# Fitting a minibinder to an ABM domain

How can a small helical protein grip a surface that mixes hydrophobic side chains, charged groups and exposed strand backbone? It must cover the nonpolar parts while offering partners to the polar groups it takes out of water. That is the problem posed by this site on an ABM domain-containing protein from Marinococcus, approached here with an 82-residue minibinder.

Target sequence: MTVTIKAFLQAEPGKEEALKAELKKALPPSREEAGCIEYVLYESEAQDGVFIFSEKWEDEEAVQQHIQTEHYQAYRKNTEDLVVSREVYKLQSVE

Starting binder: SSEVMRRLRALAKSYSYGGYDEEELRRMLRKLERLIRMLREEIARGGSGSPETIAKLIRAIIALLRSIAQAIIVIYVKKQEQ

This is the structural model for those sequences.
């Protein structure tokens, strides 16, 4: 019962590199969490300042532990003024 | 109806990965006003306005509206549970 999450983030105009730098800081500590299967940051080649976290977790408990970590809280706080929009989707595999 | 509320609760759960509250929604609405003002000013420059800047502002406005919709759903469901 894995949990897949896609989080779409768009930078405030002019804040694209600052946002990328903050998002990258979340990668190592998130990947080290016991319940983390996948934690990848993508950027759009065509649309500057568009980023996507692609996440996969062992279960819902792992997701809840993740959002309670200091590194998750820091990422959310440190990007609050760098992000114009954040959309999140919790997904199931079609297959 | 109870079916509508069930669907809204499922959406709110899906969107609340990281959470939204009324203060965040107010900040989003202020950002929206700012982006719209910037777009109007760029359009007012006429032929010397930047097509790239206009396109970027339009994309930002559209993305922000999607986030506001998620926030409204999360906040609405939270109020119904009080």
């Amino acid at each position: 019962m894995t949990v897949t999450i896609k989080a779409f983030l768009q930078a405030e105009p002019g804040k694209e590199e600052a946002l990328k730098a903050e998002l990258k800081k979340a990668l190592p500590p998130s990947r080290e969490e016991a319940g983390c299967i996948e934690y990848v940051l993508y950027e759009s080649e065509a649309q500057d300042g568009v980023f996507i976290f692609s996440e996969k977790w062992e279960d819902e408990e792992a997701v809840q532990q993740h959002i309670q970590t200091e590194h998750y809280q820091a990422y959310r706080k440190n990007t609050e003024d760098l992000v114009v929009s954040r959309e999140v989707y919790k997904l199931q595999s079609v297959e | 109806s109870s079916e509508v509320m069930r669907r809204l609760r499922a959406l709110a759960k899906s969107y609340s990965y990281g959470g939204y509250d009324e203060e965040e929604l107010r900040r989003m609405l202020r950002k929206l006003e700012r982006l719209i003002r910037m777009l109007r000013e760029e359009i007012a420059r006429g032929g010397s306005g930047s097509p790239e800047t206009i396109a970027k502002l339009i994309r930002a406005i559209i993305a922000l509206l999607r986030s506001i919709a998620q926030a409204i759903i999360v906040i609405y469901v939270k109020k119904q549970e009080q």

All structures and changes in binding described here are computed predictions, not laboratory measurements. Each variant carries one or more binder mutations and is compared with the reference, the best design up to that point.

## 1. L64K

Binder Leu64, in helix 3, rests against target Val84. What happens when it becomes lysine?

Result: The variant is predicted to bind more weakly, and the starting design remains the reference. No reliable placement of the binder emerges, but a long, charged side chain may fit poorly beside the valine.

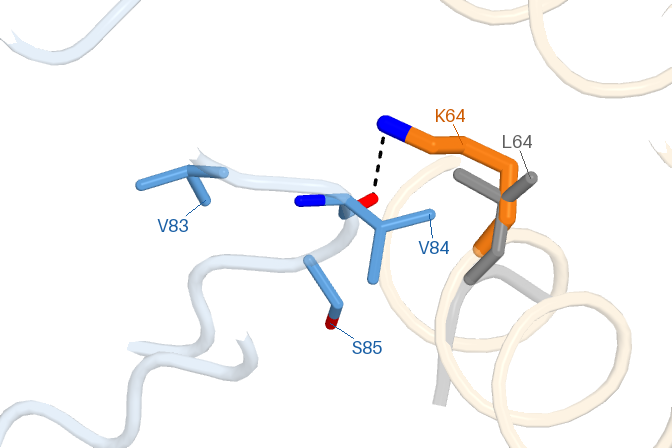
L64K near target Val83, Val84 and Ser85, with the old side chain gray, the new one orange and target residues blue. In every panel, a dashed line is a polar contact in that particular model; the text goes by what most predictions agree on, which may be fewer bonds.

## 2. K31Q

Binder Lys31, in helix 2, donates a hydrogen bond to the backbone of target Val83. How does glutamine compare?

Result: This is a poorer predicted binder, so lysine stays. The new geometry is uncertain; glutamine, shorter and neutral, may lack the reach or charge to hold that carbonyl.

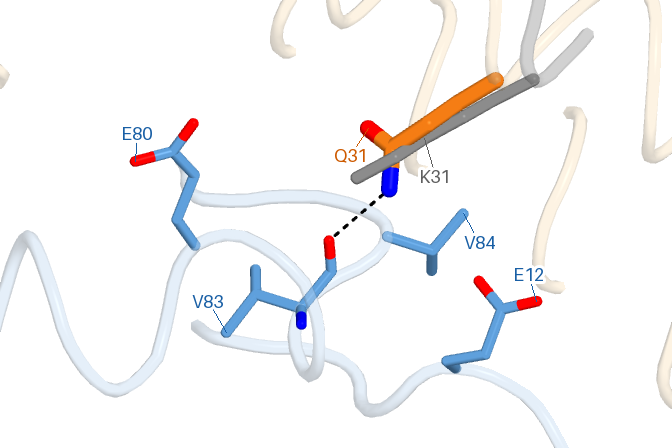
K31Q beside target Glu12, Glu80, Val83 and Val84.

## 3. A63Q

Binder Ala63, in helix 3, only grazes target Gln10 and Ser85. What does a longer, polar glutamine do here?

Result: The mutation is expected to hurt and is dropped. Its contacts cannot be assigned with confidence, though the gap may simply be too narrow for glutamine.

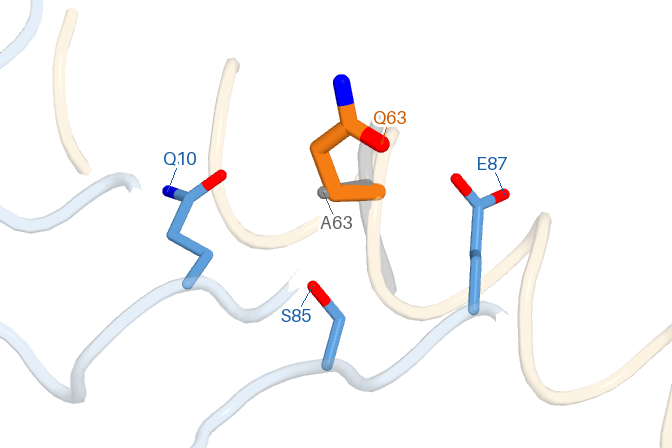
A63Q with target Gln10, Ser85 and Glu87.

## 4. K56E

Binder Lys56, in helix 3, forms a salt bridge with target Glu16. What follows from reversing its charge?

Result: Predicted binding is about the same, and the reference stands. The glutamate lies near the like-charged target Glu16 but touches target Pro13, while binder Ala60 settles against target Val84. These contacts may offset the lost bridge, or the bridge may contribute little.

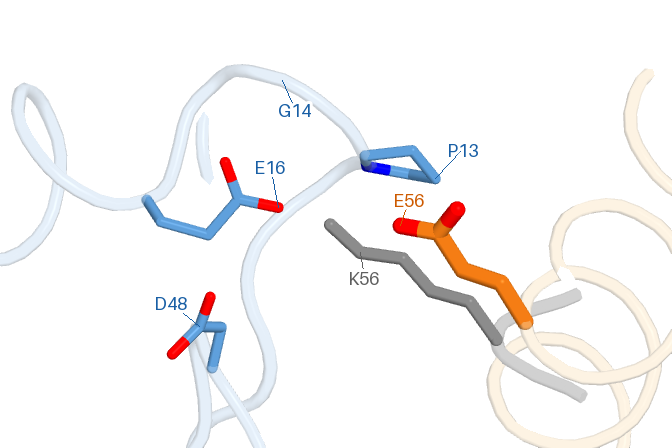
K56E among target Pro13, Gly14, Glu16 and Asp48.

## 5. L64F

What if binder Leu64, which contacts target Val84, becomes an aromatic phenylalanine?

Result: The variant is predicted to bind far worse and is set aside. Its binding arrangement is unresolved. Since lysine also fares poorly, limited space is a plausible cause, with a rigid ring especially hard to accommodate.

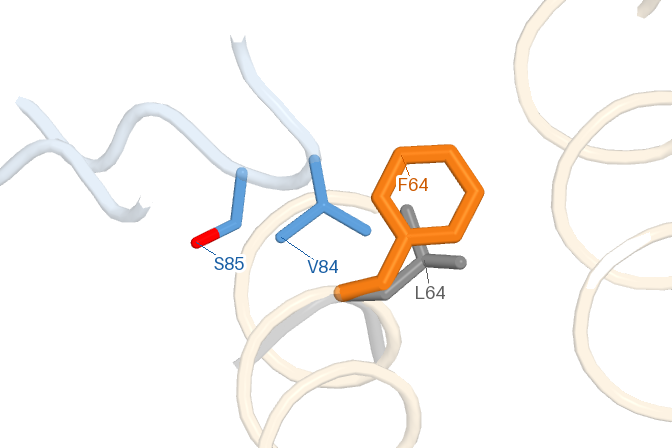
L64F next to target Val84 and Ser85.

## 6. S14E, G18A and I75V

Binder Ser14, in helix 1, hydrogen-bonds to the backbone of target Lys90. The backbone of binder loop residue Gly18 bonds to target Arg76, while binder Ile75, in helix 3, has no lasting target contact. How do the three mutations fare together?

Result: Predicted binding hardly changes, and none is kept. Binder Glu14 leans on target Lys90 in place of the hydrogen bond. Binder Ala18 touches target Val88 and bonds through its backbone to target Arg76 and Arg86, and the backbone of binder Tyr17 gains a bond to target Tyr72. Gains and losses may cancel.

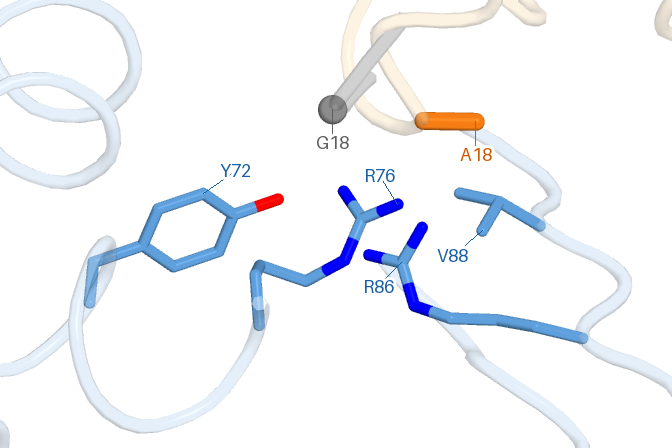
G18A with target Tyr72, Arg76, Arg86 and Val88.

## 7. L64N

Binder Leu64 makes a nonpolar contact with target Val84. How does the compact, polar asparagine compare?

Result: The variant is predicted to bind more tightly and becomes the reference. Binder Asn64 hydrogen-bonds to the backbone of target Val84, while binder Ala63 and Ser67 come against target Gln10 and Arg86, respectively. Unlike lysine or phenylalanine, the short amide probably satisfies the strand backbone while letting the helix sit close.

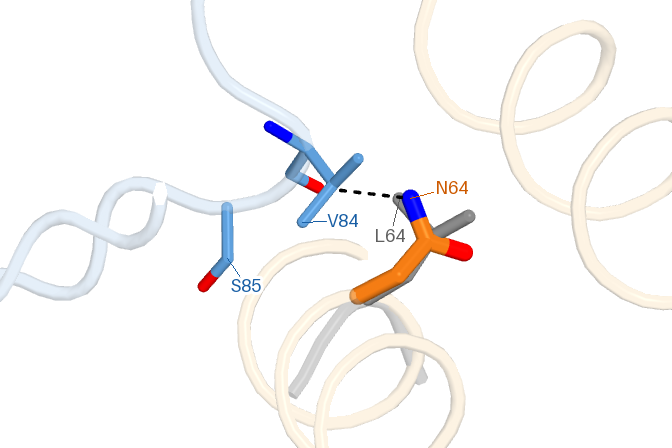
L64N next to target Val84 and Ser85.

## 8. A60L

Binder Ala60, in helix 3, makes only faint contact with target Gln10 and Val84. What is the effect of leucine?

Result: The mutation is predicted to stabilize the complex and joins L64N in the reference. The leucine nestles against target Gln10, Pro13 and Val84. Filling this space likely buries enough nonpolar surface to outweigh a lost contact between binder Ser67 and target Arg86.

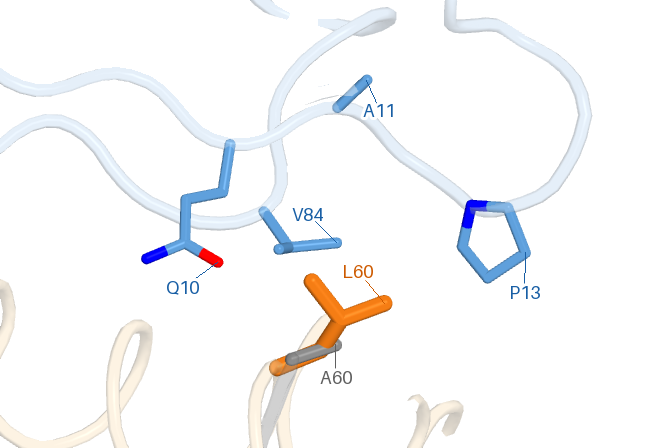
A60L among target Gln10, Ala11, Pro13 and Val84.

## 9. S67A

Binder Ser67, in helix 3, lies against target Ser85. What happens when its hydroxyl is removed?

Result: Predicted binding is essentially unchanged, so the reference stays. Alanine makes the same contact, suggesting that the hydroxyl is dispensable. Binder Arg59 loses a hydrogen bond to target Gln47 without evident cost.

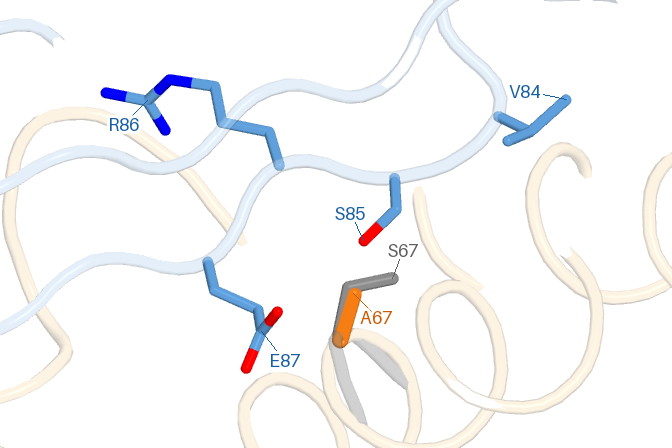
S67A along target Val84, Ser85, Arg86 and Glu87.

## 10. Y15W, K56R and R59N

Binder Tyr15, in helix 1, touches target Tyr89. In helix 3, binder Lys56 pairs with target Glu16, and binder Arg59 contacts and hydrogen-bonds to target Gln47. What comes of changing all three?

Result: The variant is a poorer predicted binder and is discarded. Binder Trp15 and Arg56 keep their partners, and binder Arg27 gains contact with target Glu80, but the new asparagine merely brushes target Gln10. Shortening binder residue 59 may be responsible, although it is not tested alone.

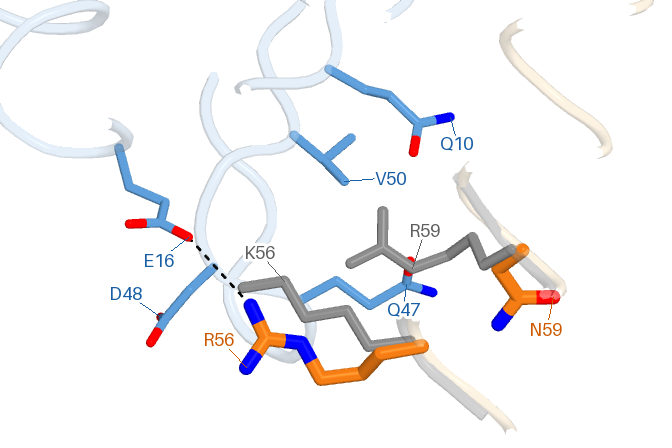
K56R and R59N with target Gln10, Glu16, Gln47, Asp48 and Val50.

## 11. Y17L, G18E and S67A

Binder loop residue Tyr17 sits among target Ile5, Glu55, Val63, His66, Ile67 and Val88, hydrogen-bonding to the glutamate and histidine. Binder Gly18 bonds through its backbone to target Arg76, and binder Ser67 touches target Ser85. How does this combination fare?

Result: It is predicted to bind better, and all three mutations enter the reference. Binder Leu17 contacts target Ile5, Ile67, Val88 and Lys90. Binder Glu18 forms a salt bridge with target Arg76 and both touches and hydrogen-bonds to target Tyr72. The alanine stays against target Ser85, and binder Gln70 gains a bond to target Tyr89.

Hydrogen bonds from binder Ser14, Tyr20 and Arg59 to target Lys90, Arg86 and Gln47, respectively, are lost. Since S67A alone is neutral, the loop mutations probably supply the gain, though their shares cannot be separated.

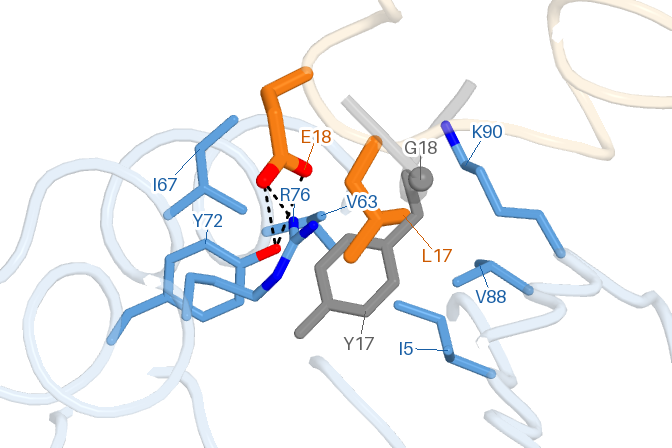
Y17L and G18E among target Ile5, Ile67, Tyr72, Arg76, Val88 and Lys90.

## 12. L35E

Binder Leu35, in helix 2, covers target Pro13 and Val84. What does glutamate do in its place?

Result: The mutation is predicted to destabilize the complex greatly and is rejected. Glutamate scarcely reaches target Val84. Despite some new contacts elsewhere, binder Met38, Leu60 and Ala63 lose their hold on target Pro13, Val84 and Gln10, respectively. A carboxylate is probably costly to bury against this nonpolar patch.

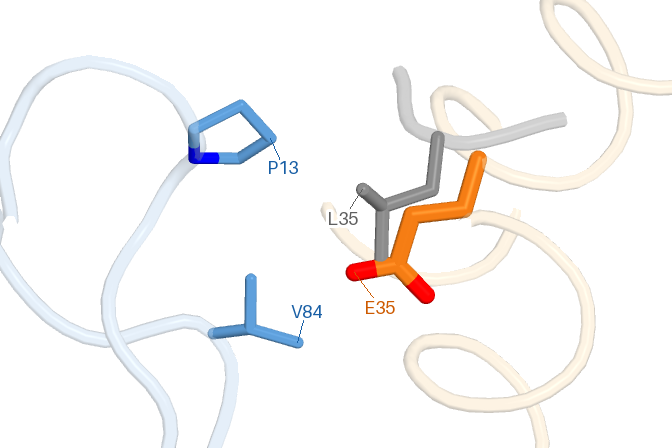
L35E facing target Pro13 and Val84.

## 13. R27K

Binder Arg27, in helix 2, just skims target Glu80. How does lysine compare?

Result: Predicted binding stays level, and arginine is retained. Lysine forms a salt bridge with target Glu80, while binder Leu35 loses contact with target Pro13. The two changes may balance.

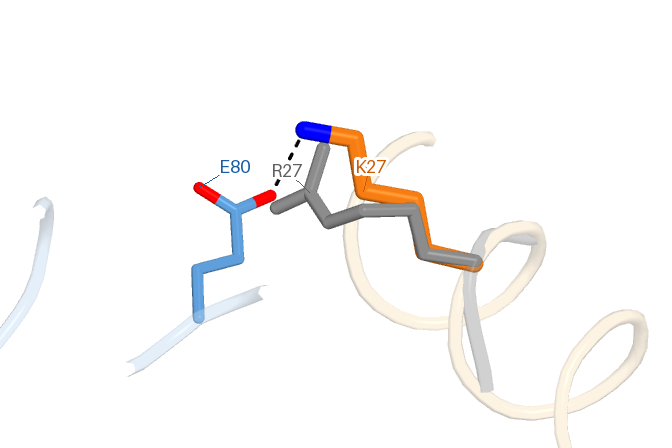
R27K beside target Glu80.

## 14. L35W, A67Y and Q70K

Binder Leu35 covers target Pro13 and Val84, and binder Ala67 meets target Ser85. Binder Gln70, in helix 3, touches target Glu87 and bonds to target Tyr89. What happens with two aromatics and a lysine?

Result: The variant is predicted to bind much more weakly and is not kept. Its structure is too uncertain to read contacts from. The large rings may crowd the interface, but no single mutation can be blamed.

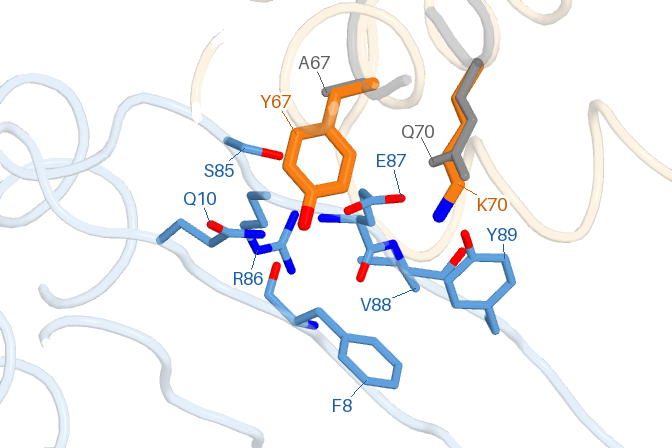
A67Y and Q70K, overlaid on the earlier design's pose, near target Gln10, Ser85, Glu87 and Tyr89.

## 15. K13Y, A63S and A67E

Binder Lys13, in helix 1, grazes target Lys90. Binder Ala63 touches target Gln10 and bonds through its backbone to target Ser85, which binder Ala67 also contacts. What is the combined effect?

Result: Predicted binding is comparable, leaving the reference in place. Binder Tyr13 contacts target Glu60 and Lys90, hydrogen-bonding to the former. Binder Ser63 bonds to target Gln10 and Ser85, and binder Glu67 to the backbone of target Arg86. Losses elsewhere, including the salt bridge from binder Glu24 to target Arg76, may cancel these gains, as may the cost of stripping water from polar groups.

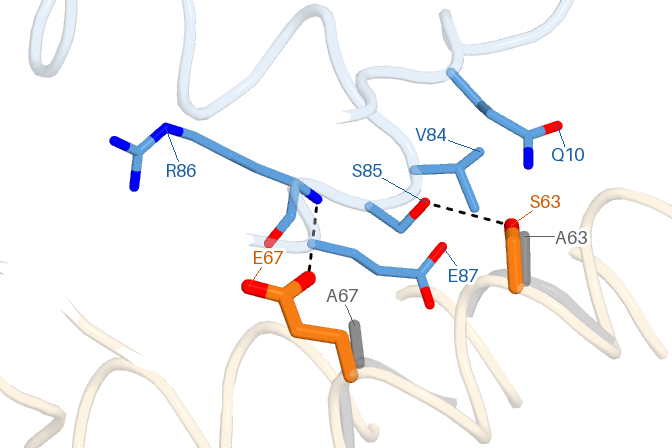
A63S and A67E with target Gln10, Val84, Ser85, Arg86 and Glu87.

## 16. R34K

Binder Arg34, in helix 2, forms a salt bridge with target Glu12. What happens with lysine there?

Result: The variant is predicted to bind about equally well, and arginine stays. Lysine preserves the bridge, suggesting that either positive side chain serves.

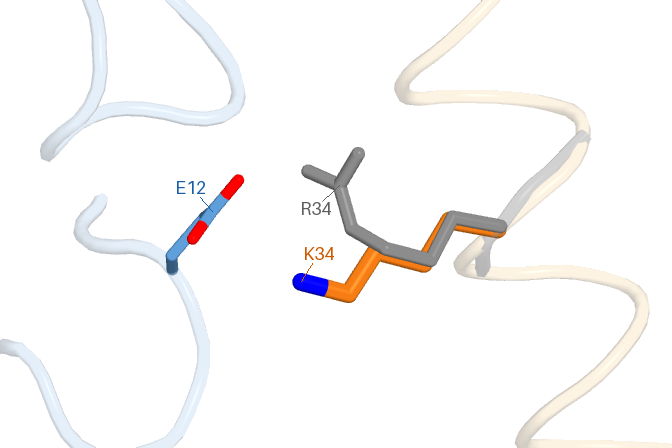
R34K opposite target Glu12.

## 17. R34G

What if binder Arg34, the partner of target Glu12, becomes glycine?

Result: The mutation is expected to hurt badly and is dropped. Glycine makes no lasting target contact. Binder Lys31 gains contact with target Val83, but binder Arg59 loses its bond to the backbone of target Asp48. Given that lysine is tolerated, the missing salt bridge is a likely cause, though glycine may also loosen the helix.

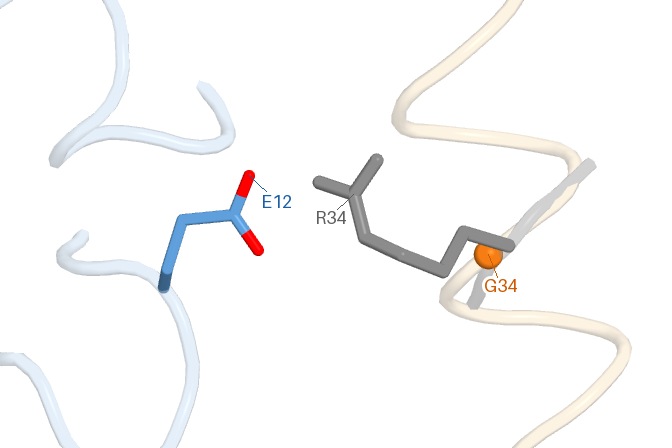
R34G opposite target Glu12.

## 18. Y20E, R34Y and R59T

Binder loop residue Tyr20 brushes target Arg86, and binder Arg34 pairs with target Glu12. Binder Arg59 rests on target Gln47 and bonds to target Gln10 and the backbone of target Asp48. How does replacing all three turn out?

Result: This is a far poorer predicted binder, so the reference stands. No trustworthy arrangement is found. Losing the positive charge at binder position 34 would fit the glycine result, but the other mutations may contribute.

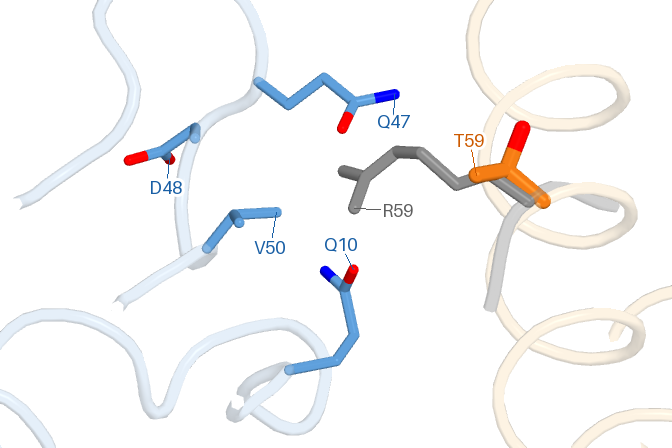
R59T near target Gln10, Gln47, Asp48 and Val50.

## The final design

The best design is variant 11, which carries Y17L, G18E, A60L, L64N and S67A. It is predicted to bind far more tightly than the starting binder, and its interface is modelled with confidence.

Final sequence: SSEVMRRLRALAKSYSLEGYDEEELRRMLRKLERLIRMLREEIARGGSGSPETIAKLIRLIIANLRAIAQAIIVIYVKKQEQ

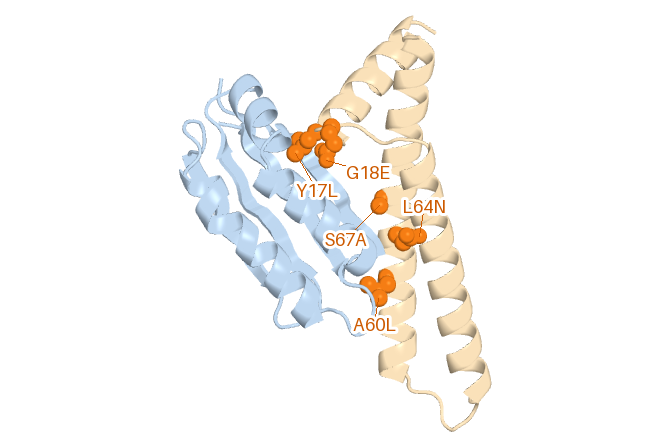
The final complex, with the target pale blue, the binder pale orange and side chains that differ from the start as orange spheres.

## What this target wants from a binder

The predictions favor nonpolar cover for target Pro13 and Val84, supplied by binder Leu35 and Leu60, with Met38 alongside. Next to this patch, they favor partners for the target backbone: a compact asparagine at binder position 64 and a long, positive lysine at 31. Binder position 34 does best with arginine or lysine facing target Glu12.

In the binder loop, Leu17 and Glu18 are favored as a pair, one against target Ile5, Ile67 and Val88, the other meeting target Tyr72 and Arg76. Alanine suffices at binder positions 63 and 67. Binder Arg59 seems worth keeping, although it is only ever replaced alongside other residues.

The predictions argue against glutamate at binder position 35, lysine or phenylalanine at 64, glutamine at 31 or 63, and glycine at 34. Extra hydrogen bonds and salt bridges do not guarantee tighter predicted binding, so each must be weighed against the contacts it displaces.